# Designing a minibinder against a Streptomyces helicase associated domain-containing protein

Target sequence: MRADPRDRARARGGEAAAAPYAGRQWNAHLGAARQFFEREGHLKVPRKHVETVPSEDGREDQYRLGAWVNNQRSRVAGLSPERVEQLSKVGMRRS

Starting binder sequence: SEIEKAKKLLEKLQEIREKGELEVLLKILESLSEKDQEKAKKEIDKMFKKLLKIVKGNEELMKMFRPVFESFNEVLNEV

This is the structural model for those sequences.
């Protein structure tokens, strides 16, 4: 069994992992934002707020959600339409 | 011209992204004091906002801009 197409696709990405995140960090922070929004009913997150999210292994992951939300709000004009839509669904106001 | 300068900057940022040098940028940012990290992040944000103003409306340049911006944004979110 040689060169599975999926294996070659991974090999192409392995060396050129130019982006620090392949969307995983985005989805993790979006999940934390969703949790906050579902709990609080808004996304007015205090700047220094840390959101604790249960992980699959019973661990708790901590996200600097206040800083993250502030960053996305200030950078929204550059984000892809898909990411803007995801933020909107968790309570982010465009303006 | 302002558009030509913006195109050259975007091409250089794209080269940094393609060569995997964003990890080097992350390491450099992580080595700074908290105050200097915030200053550097603000300067990078300012650069991208200026760049966006210039290339907005040019479809070809915007297609290059978005993935570059998103990659740098993920680095800045780390710090």
């Amino acid at each position: 069994m040689r060169a599975d197409p999926r294996d070659r696709a991974r090999a192409r990405g392995g060396e050129a992992a130019a982006a620090p995140y392949a969307g995983r960090q985005w989805n993790a922070h979006l999940g934390a934002a969703r949790q906050f929004f579902e709990r609080e009913g808004h996304l007015k997150v205090p700047r220094k707020h840390v959101e604790t999210v249960p992980s699959e292994d019973g661990r708790e992951d901590q996200y600097r959600l206040g800083a993250w939300v502030n960053n996305q709000r200030s950078r929204v004009a550059g984000l892809s339409p898909e990411r803007v839509e995801q933020l909107s669904k968790v309570g982010m106001r465009r303006s | 011209s302002e558009i030509e300068k913006a195109k050259k900057l975007l091409e250089k940022l794209q080269e940094i992204r393609e060569k995997g040098e964003l990890e080097v940028l992350l390491k450099i940012l992580e080595s700074l004091s908290e105050k200097d990290q915030e200053k550097a992040k603000k300067e990078i944000d300012k650069m991208f906002k200026k760049l966006l103003k210039i290339v907005k409306g040019n479809e070809e340049l915007m297609k290059m801009f978005r993935p570059v911006f998103e990659s740098f944004n993920e680095v800045l979110n780390e710090v």

All structures and binding effects described here were computed, and none was tested experimentally.

## 1. E18L

The first candidate replaced E18, in the binder's first helix, with a hydrophobic leucine. The starting design could not be placed reliably on the target, so the glutamate had no known partner. Compared with that design, E18L produced roughly equivalent predicted binding. L18 made no consistent contact with the target, which probably explains the lack of effect. The starting sequence remained the working design.

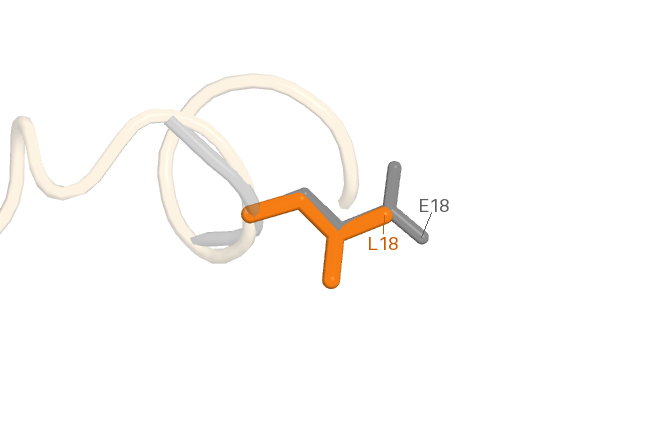
Binder substitution E18L, with no target residue near enough to draw; close-ups show old side chains in gray, new ones in orange and target residues in blue. Dashes in these pictures mark polar contacts in a single prediction; a bond that most other predictions lack is treated as absent in the text.

## 2. L22T, R66E and E74R

This candidate combined L22T in binder helix 2 with two charge reversals in helix 4, R66E and E74R. None of the old residues had assignable contacts. For this binder, the combination hindered predicted binding and was dropped. The model still found no reliable placement, leaving no contacts to explain the loss and no way to single out one substitution.

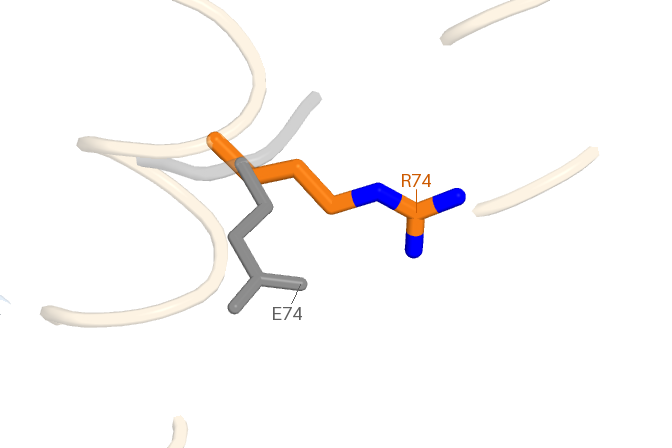
Binder substitution E74R in an overlay of the two designs, with no target residue within drawing range.

## 3. E70T

E70T put a short, neutral threonine in place of a helix 4 glutamate whose partners were still undefined. The sequence containing E70T was predicted to bind the target more loosely and was set aside. Its position on the target was also uncertain. Losing the negative charge may have mattered, but no contact could show this.

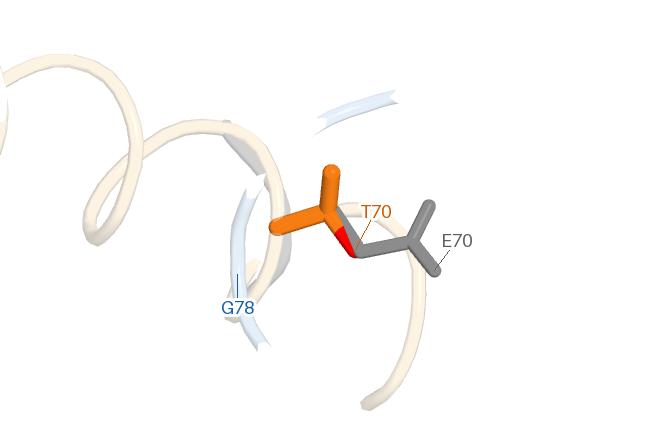
Binder substitution E70T in an overlay of the two designs, with target G78.

## 4. E30K

E30K reversed a charge in binder helix 2, again at a residue with no assignable contacts. The substitution enhanced predicted affinity for the target, and this candidate became the working design. The binder now had a defined placement, yet K30 itself formed no lasting contact with the target. The contacts did not explain the gain, which may have been indirect.

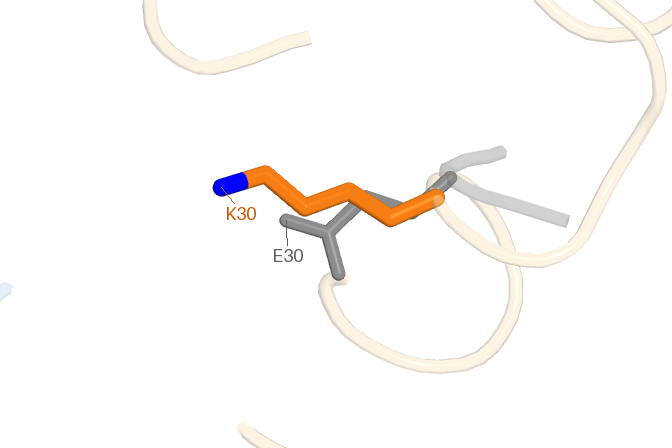
Binder substitution E30K, with no target residue close enough to appear.

## 5. E78Q

Binder E78, near the end of helix 4, rested against target Q25. Glutamine kept its size but removed its charge. Under E78Q, computed affinity went down, and the substitution was not kept. The binder shifted, with Q78 lying against target R12 and Q25 and hydrogen bonding through its own backbone to target R8. These added contacts did not account for the loss, although the shift may have worsened the overall fit.

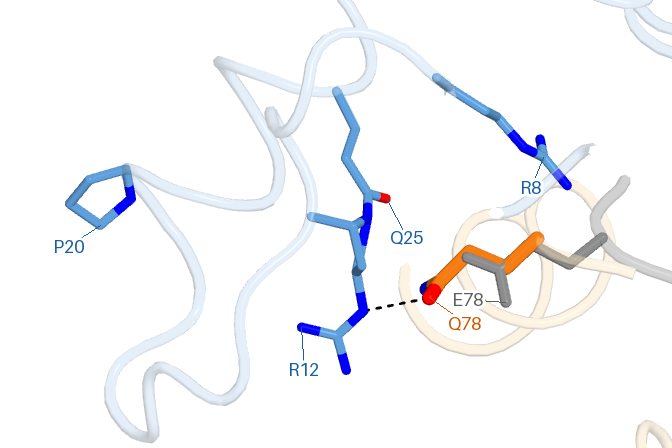
Binder substitution E78Q with target R8, R12, P20 and Q25.

## 6. R66H

Binder R66, in helix 4, hydrogen bonded to the backbone of L79 in a target loop. This candidate exchanged it for histidine. On this prediction, R66H would make binding much stronger, and it entered the working design.

H66 hydrogen bonded to the backbone of target G78 and S80 and lay against L79 and S80. The neighboring binder residue F65 also came to rest on target G78. A compact ring that can both hydrogen bond and pack probably suited this exposed backbone better than a long, flexible arginine. Removing a positive charge from a helix facing several target arginines may also have helped.

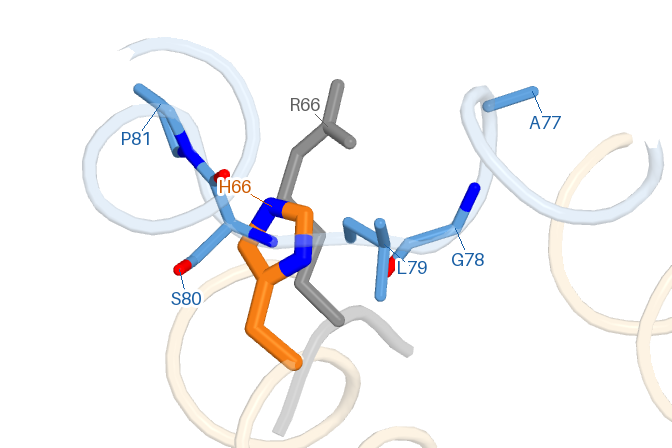
Binder substitution R66H with target A77, G78, L79, S80 and P81.

## 7. E23A, E74D and E78Q

Three binder substitutions came together: E23A in helix 2, and E74D and E78Q in helix 4. E23 had no regular target partner. E74 formed a salt bridge with target R83, packed against target Q25 and hydrogen bonded to it through the binder backbone. E78 also touched and hydrogen bonded to Q25. Compared with the working design, the set produced tighter predicted binding, and all three were carried forward.

A23 stayed clear of the target. The shorter D74 kept the R83 salt bridge and rested on target A22 instead of Q25. Q78 hydrogen bonded to target Y21 and packed against both Y21 and Q25. The end of the helix may have fitted better this way, but no single substitution could be credited. E78Q alone had lowered predicted affinity in an earlier background, so either its effect depended on context or its companions outweighed it.

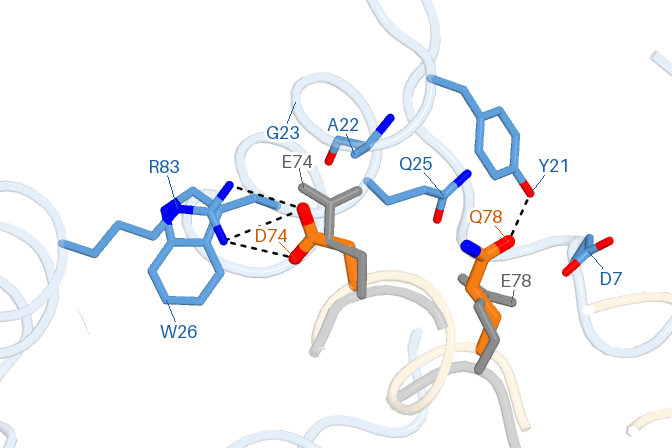
Binder substitutions E74D and E78Q with target residues including Y21, A22, Q25 and R83.

## 8. D74I

Binder D74, which touched target A22 and paired with target R83, was changed to a hydrophobic isoleucine. For this binder, D74I hindered modeled binding, so the aspartate stayed. I74 packed against target A22, Q25 and W26, and binder N77 gained a hydrogen bond to target N71. However, the salt bridge disappeared, and binder Q78 no longer lay against Q25. The extra packing apparently could not make up for those losses.

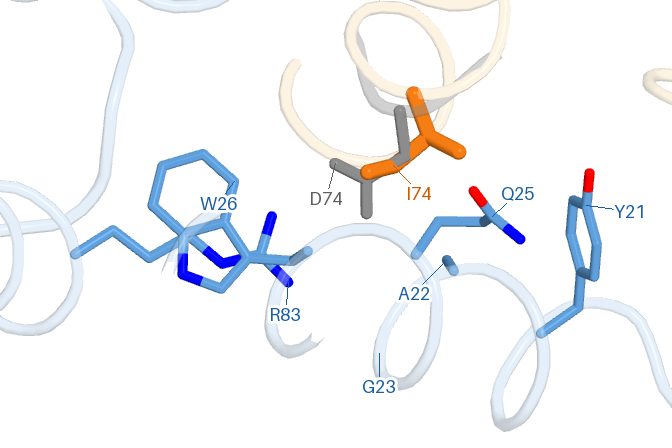
Binder substitution D74I with target residues including A22, Q25, W26 and R83.

## 9. E70Y

In the working design, binder E70 hydrogen bonded to the side chain and backbone of target S80, formed a salt bridge with target R83 and packed against both. The sequence containing E70Y was predicted to bind far more loosely and was discarded. It no longer had a dependable placement on the target. Tyrosine could not supply the charge pairing, and its ring may have been too bulky for this polar site.

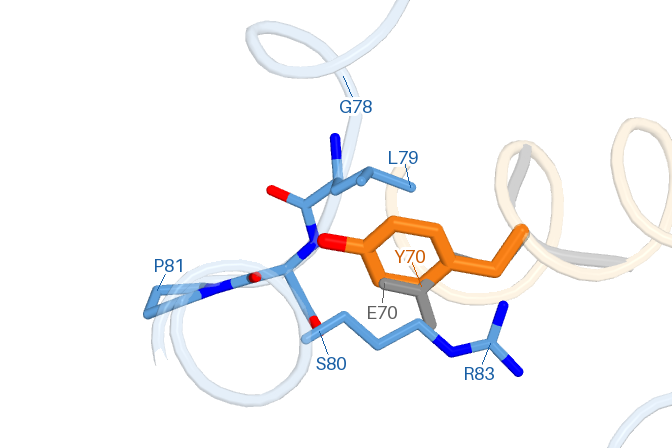
Binder substitution E70Y in an overlay of the two designs, with target G78, L79, S80, P81 and R83.

## 10. E70Q

This candidate replaced the same glutamate, the partner of target S80 and R83, with its neutral amide counterpart. The E70Q substitution reduced predicted affinity, and the working design was unchanged. Q70 kept the hydrogen bonds to S80 and packed against target L79, S80 and R83, but the salt bridge was gone. With shape nearly conserved, the result pointed to the negative charge, consistent with the losses predicted for threonine and tyrosine.

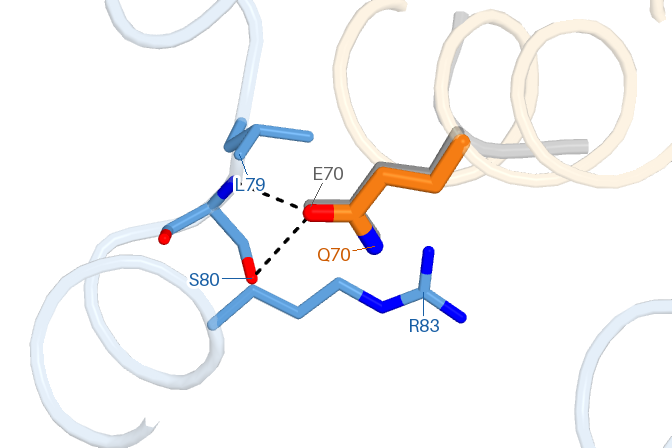
Binder substitution E70Q with target L79, S80 and R83.

## 11. F69H, D74E and L76V

F69H, D74E and L76V all altered binder helix 4. F69 lay across target R75, G78 and L79, D74 touched A22 and paired with R83, and L76 rested on R75. Under these substitutions, computed affinity went down sharply, and none was kept. The binder's placement became uncertain. A more polar ring at 69 and a shorter side chain at 76 may have weakened the packing around target R75. D74E preserved the charge and restored a residue present in earlier working designs, but the three effects could not be separated.

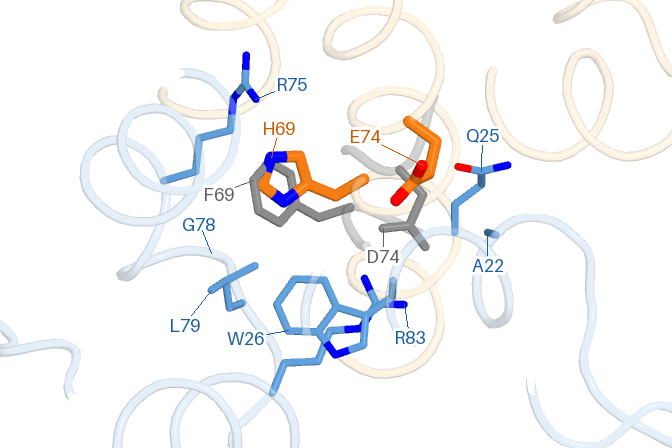
Binder substitutions D74E and F69H with target residues including R75, G78, L79 and R83.

## 12. D45L, F69R and L76I

This candidate joined D45L in binder helix 3 to F69R and L76I in helix 4. All three old residues met target R75: D45 through a salt bridge, and F69 and L76 through packing. F69 also covered target G78 and L79. On this prediction, the combination would make binding much weaker, so it was rejected. No trustworthy placement remained. Removing an acid and adding a positive charge beside R75 was a plausible cause, although no substitution was tested alone.

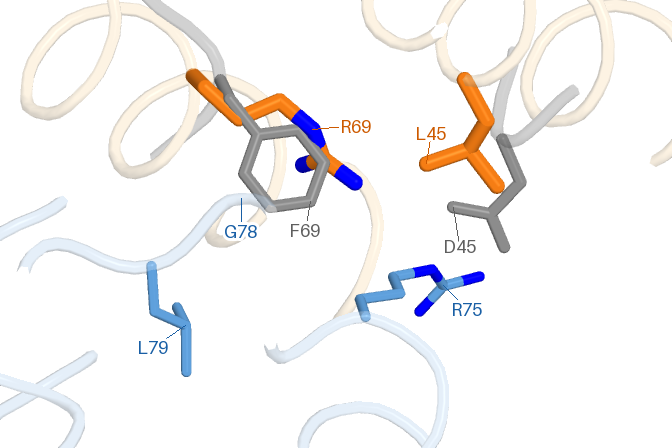
Binder substitutions F69R and D45L with target R75, G78 and L79.

## 13. E70D

E70D shortened the binder's acidic contact with target S80 and R83 by one methylene group. Compared with the working design, it produced tighter predicted binding and was adopted.

D70 retained the S80 hydrogen bonds and the R83 salt bridge, and its backbone gained a hydrogen bond to R83. The binder shifted, bringing H66 against target P81 and N73 against target L79. The shorter acid probably let helix 4 sit closer to the loop. Of the replacements tried at 70, only this one kept the charge, and only this one improved the prediction.

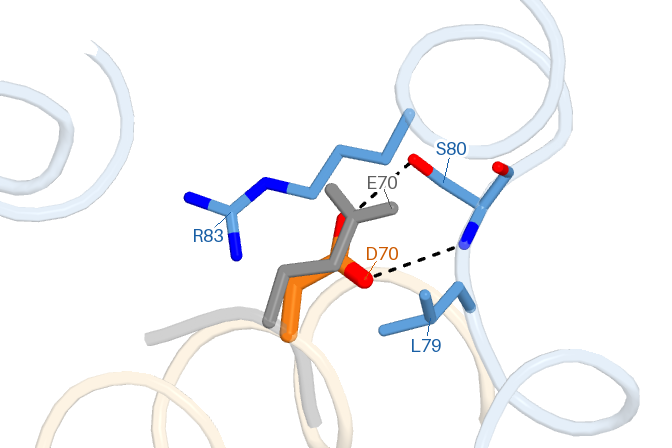
Binder substitution E70D with target L79, S80 and R83.

## 14. N77R

Binder N77, in helix 4, lay against target W68 and hydrogen bonded to target Q72 and R75. This candidate made it an arginine. For this binder, N77R greatly hindered predicted binding, and asparagine was retained. The complex could no longer be modeled with confidence. A long, positive side chain may have crowded the site and been repelled by target R75.

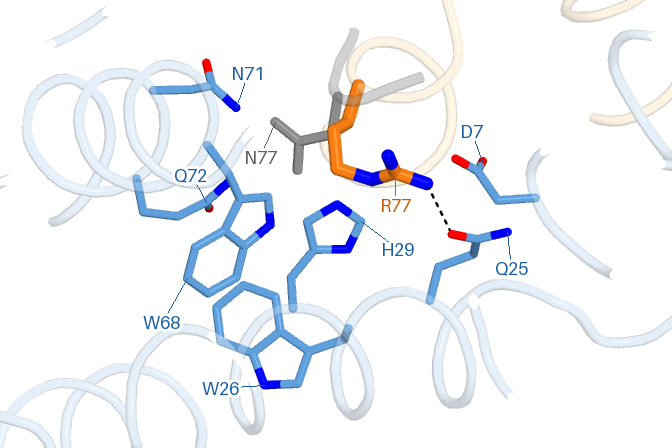
Binder substitution N77R with target residues including W26, W68, N71 and Q72.

## 15. K49M

Binder K49, in helix 3, only grazed target S74. Methionine offered a similar length without the charge. The sequence containing K49M was predicted to bind much more loosely and was not taken forward. It had no reliable placement, and the faint original contact did not explain so large a loss.

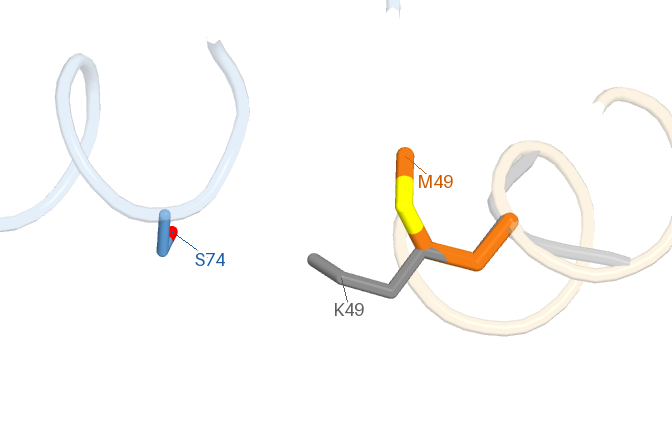
Binder substitution K49M in an overlay of the two designs, with target S74.

## 16. L26A

Binder L26, in helix 2, brushed target R8 and was trimmed to alanine. The L26A substitution was about neutral with respect to predicted affinity, so the working design kept leucine. A26 had no persistent target contact, and binder Q78 lost its packing against target Q25. Both contacts seemed to contribute little in this setting.

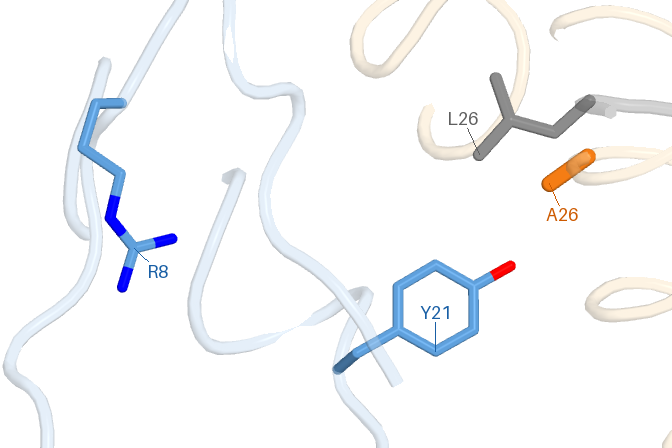
Binder substitution L26A with target R8 and Y21.

## The resulting design

The best design overall was candidate 13, carrying E23A, E30K, R66H, E70D, E74D and E78Q. Its interface was modeled with confidence, and its predicted binding was far better than that of the starting sequence.

Final binder sequence: SEIEKAKKLLEKLQEIREKGELAVLLKILKSLSEKDQEKAKKEIDKMFKKLLKIVKGNEELMKMFHPVFDSFNDVLNQV

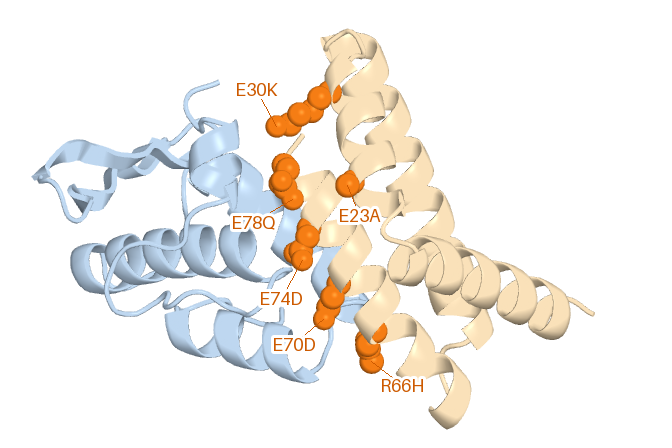
The whole final complex, with the target in pale blue, the binder in pale orange and side chains that differ from the start as orange spheres.

## What the predictions favored

Binder helix 4 carried most of the interface. The predictions favored histidine at 66, against the target stretch from G78 to P81, and acids at 70 and 74, paired with target R83. Aspartate was best at 70, where it also hydrogen bonded to target S80.

Around target R75, the favored design had an acid at binder position 45, hydrophobic packing from F69 and L76, and small amides at 73 and 77 that hydrogen bonded to target Q72 and R75. Positions 45, 69 and 76 were changed only in groups, and 73 was never varied, so their individual needs were less certain. At the edges, binder L52 and F65 covered target A77 and G78, respectively, while Q78 met target R8 and Q25. Lysine was preferred at 30, despite ending up beside the like-charged target R8, and at 49, in both cases for unclear reasons.

The predictions argued against neutralizing the acids facing target R83, even for extra packing, and against placing bulky residues at 70 or arginine near target R75.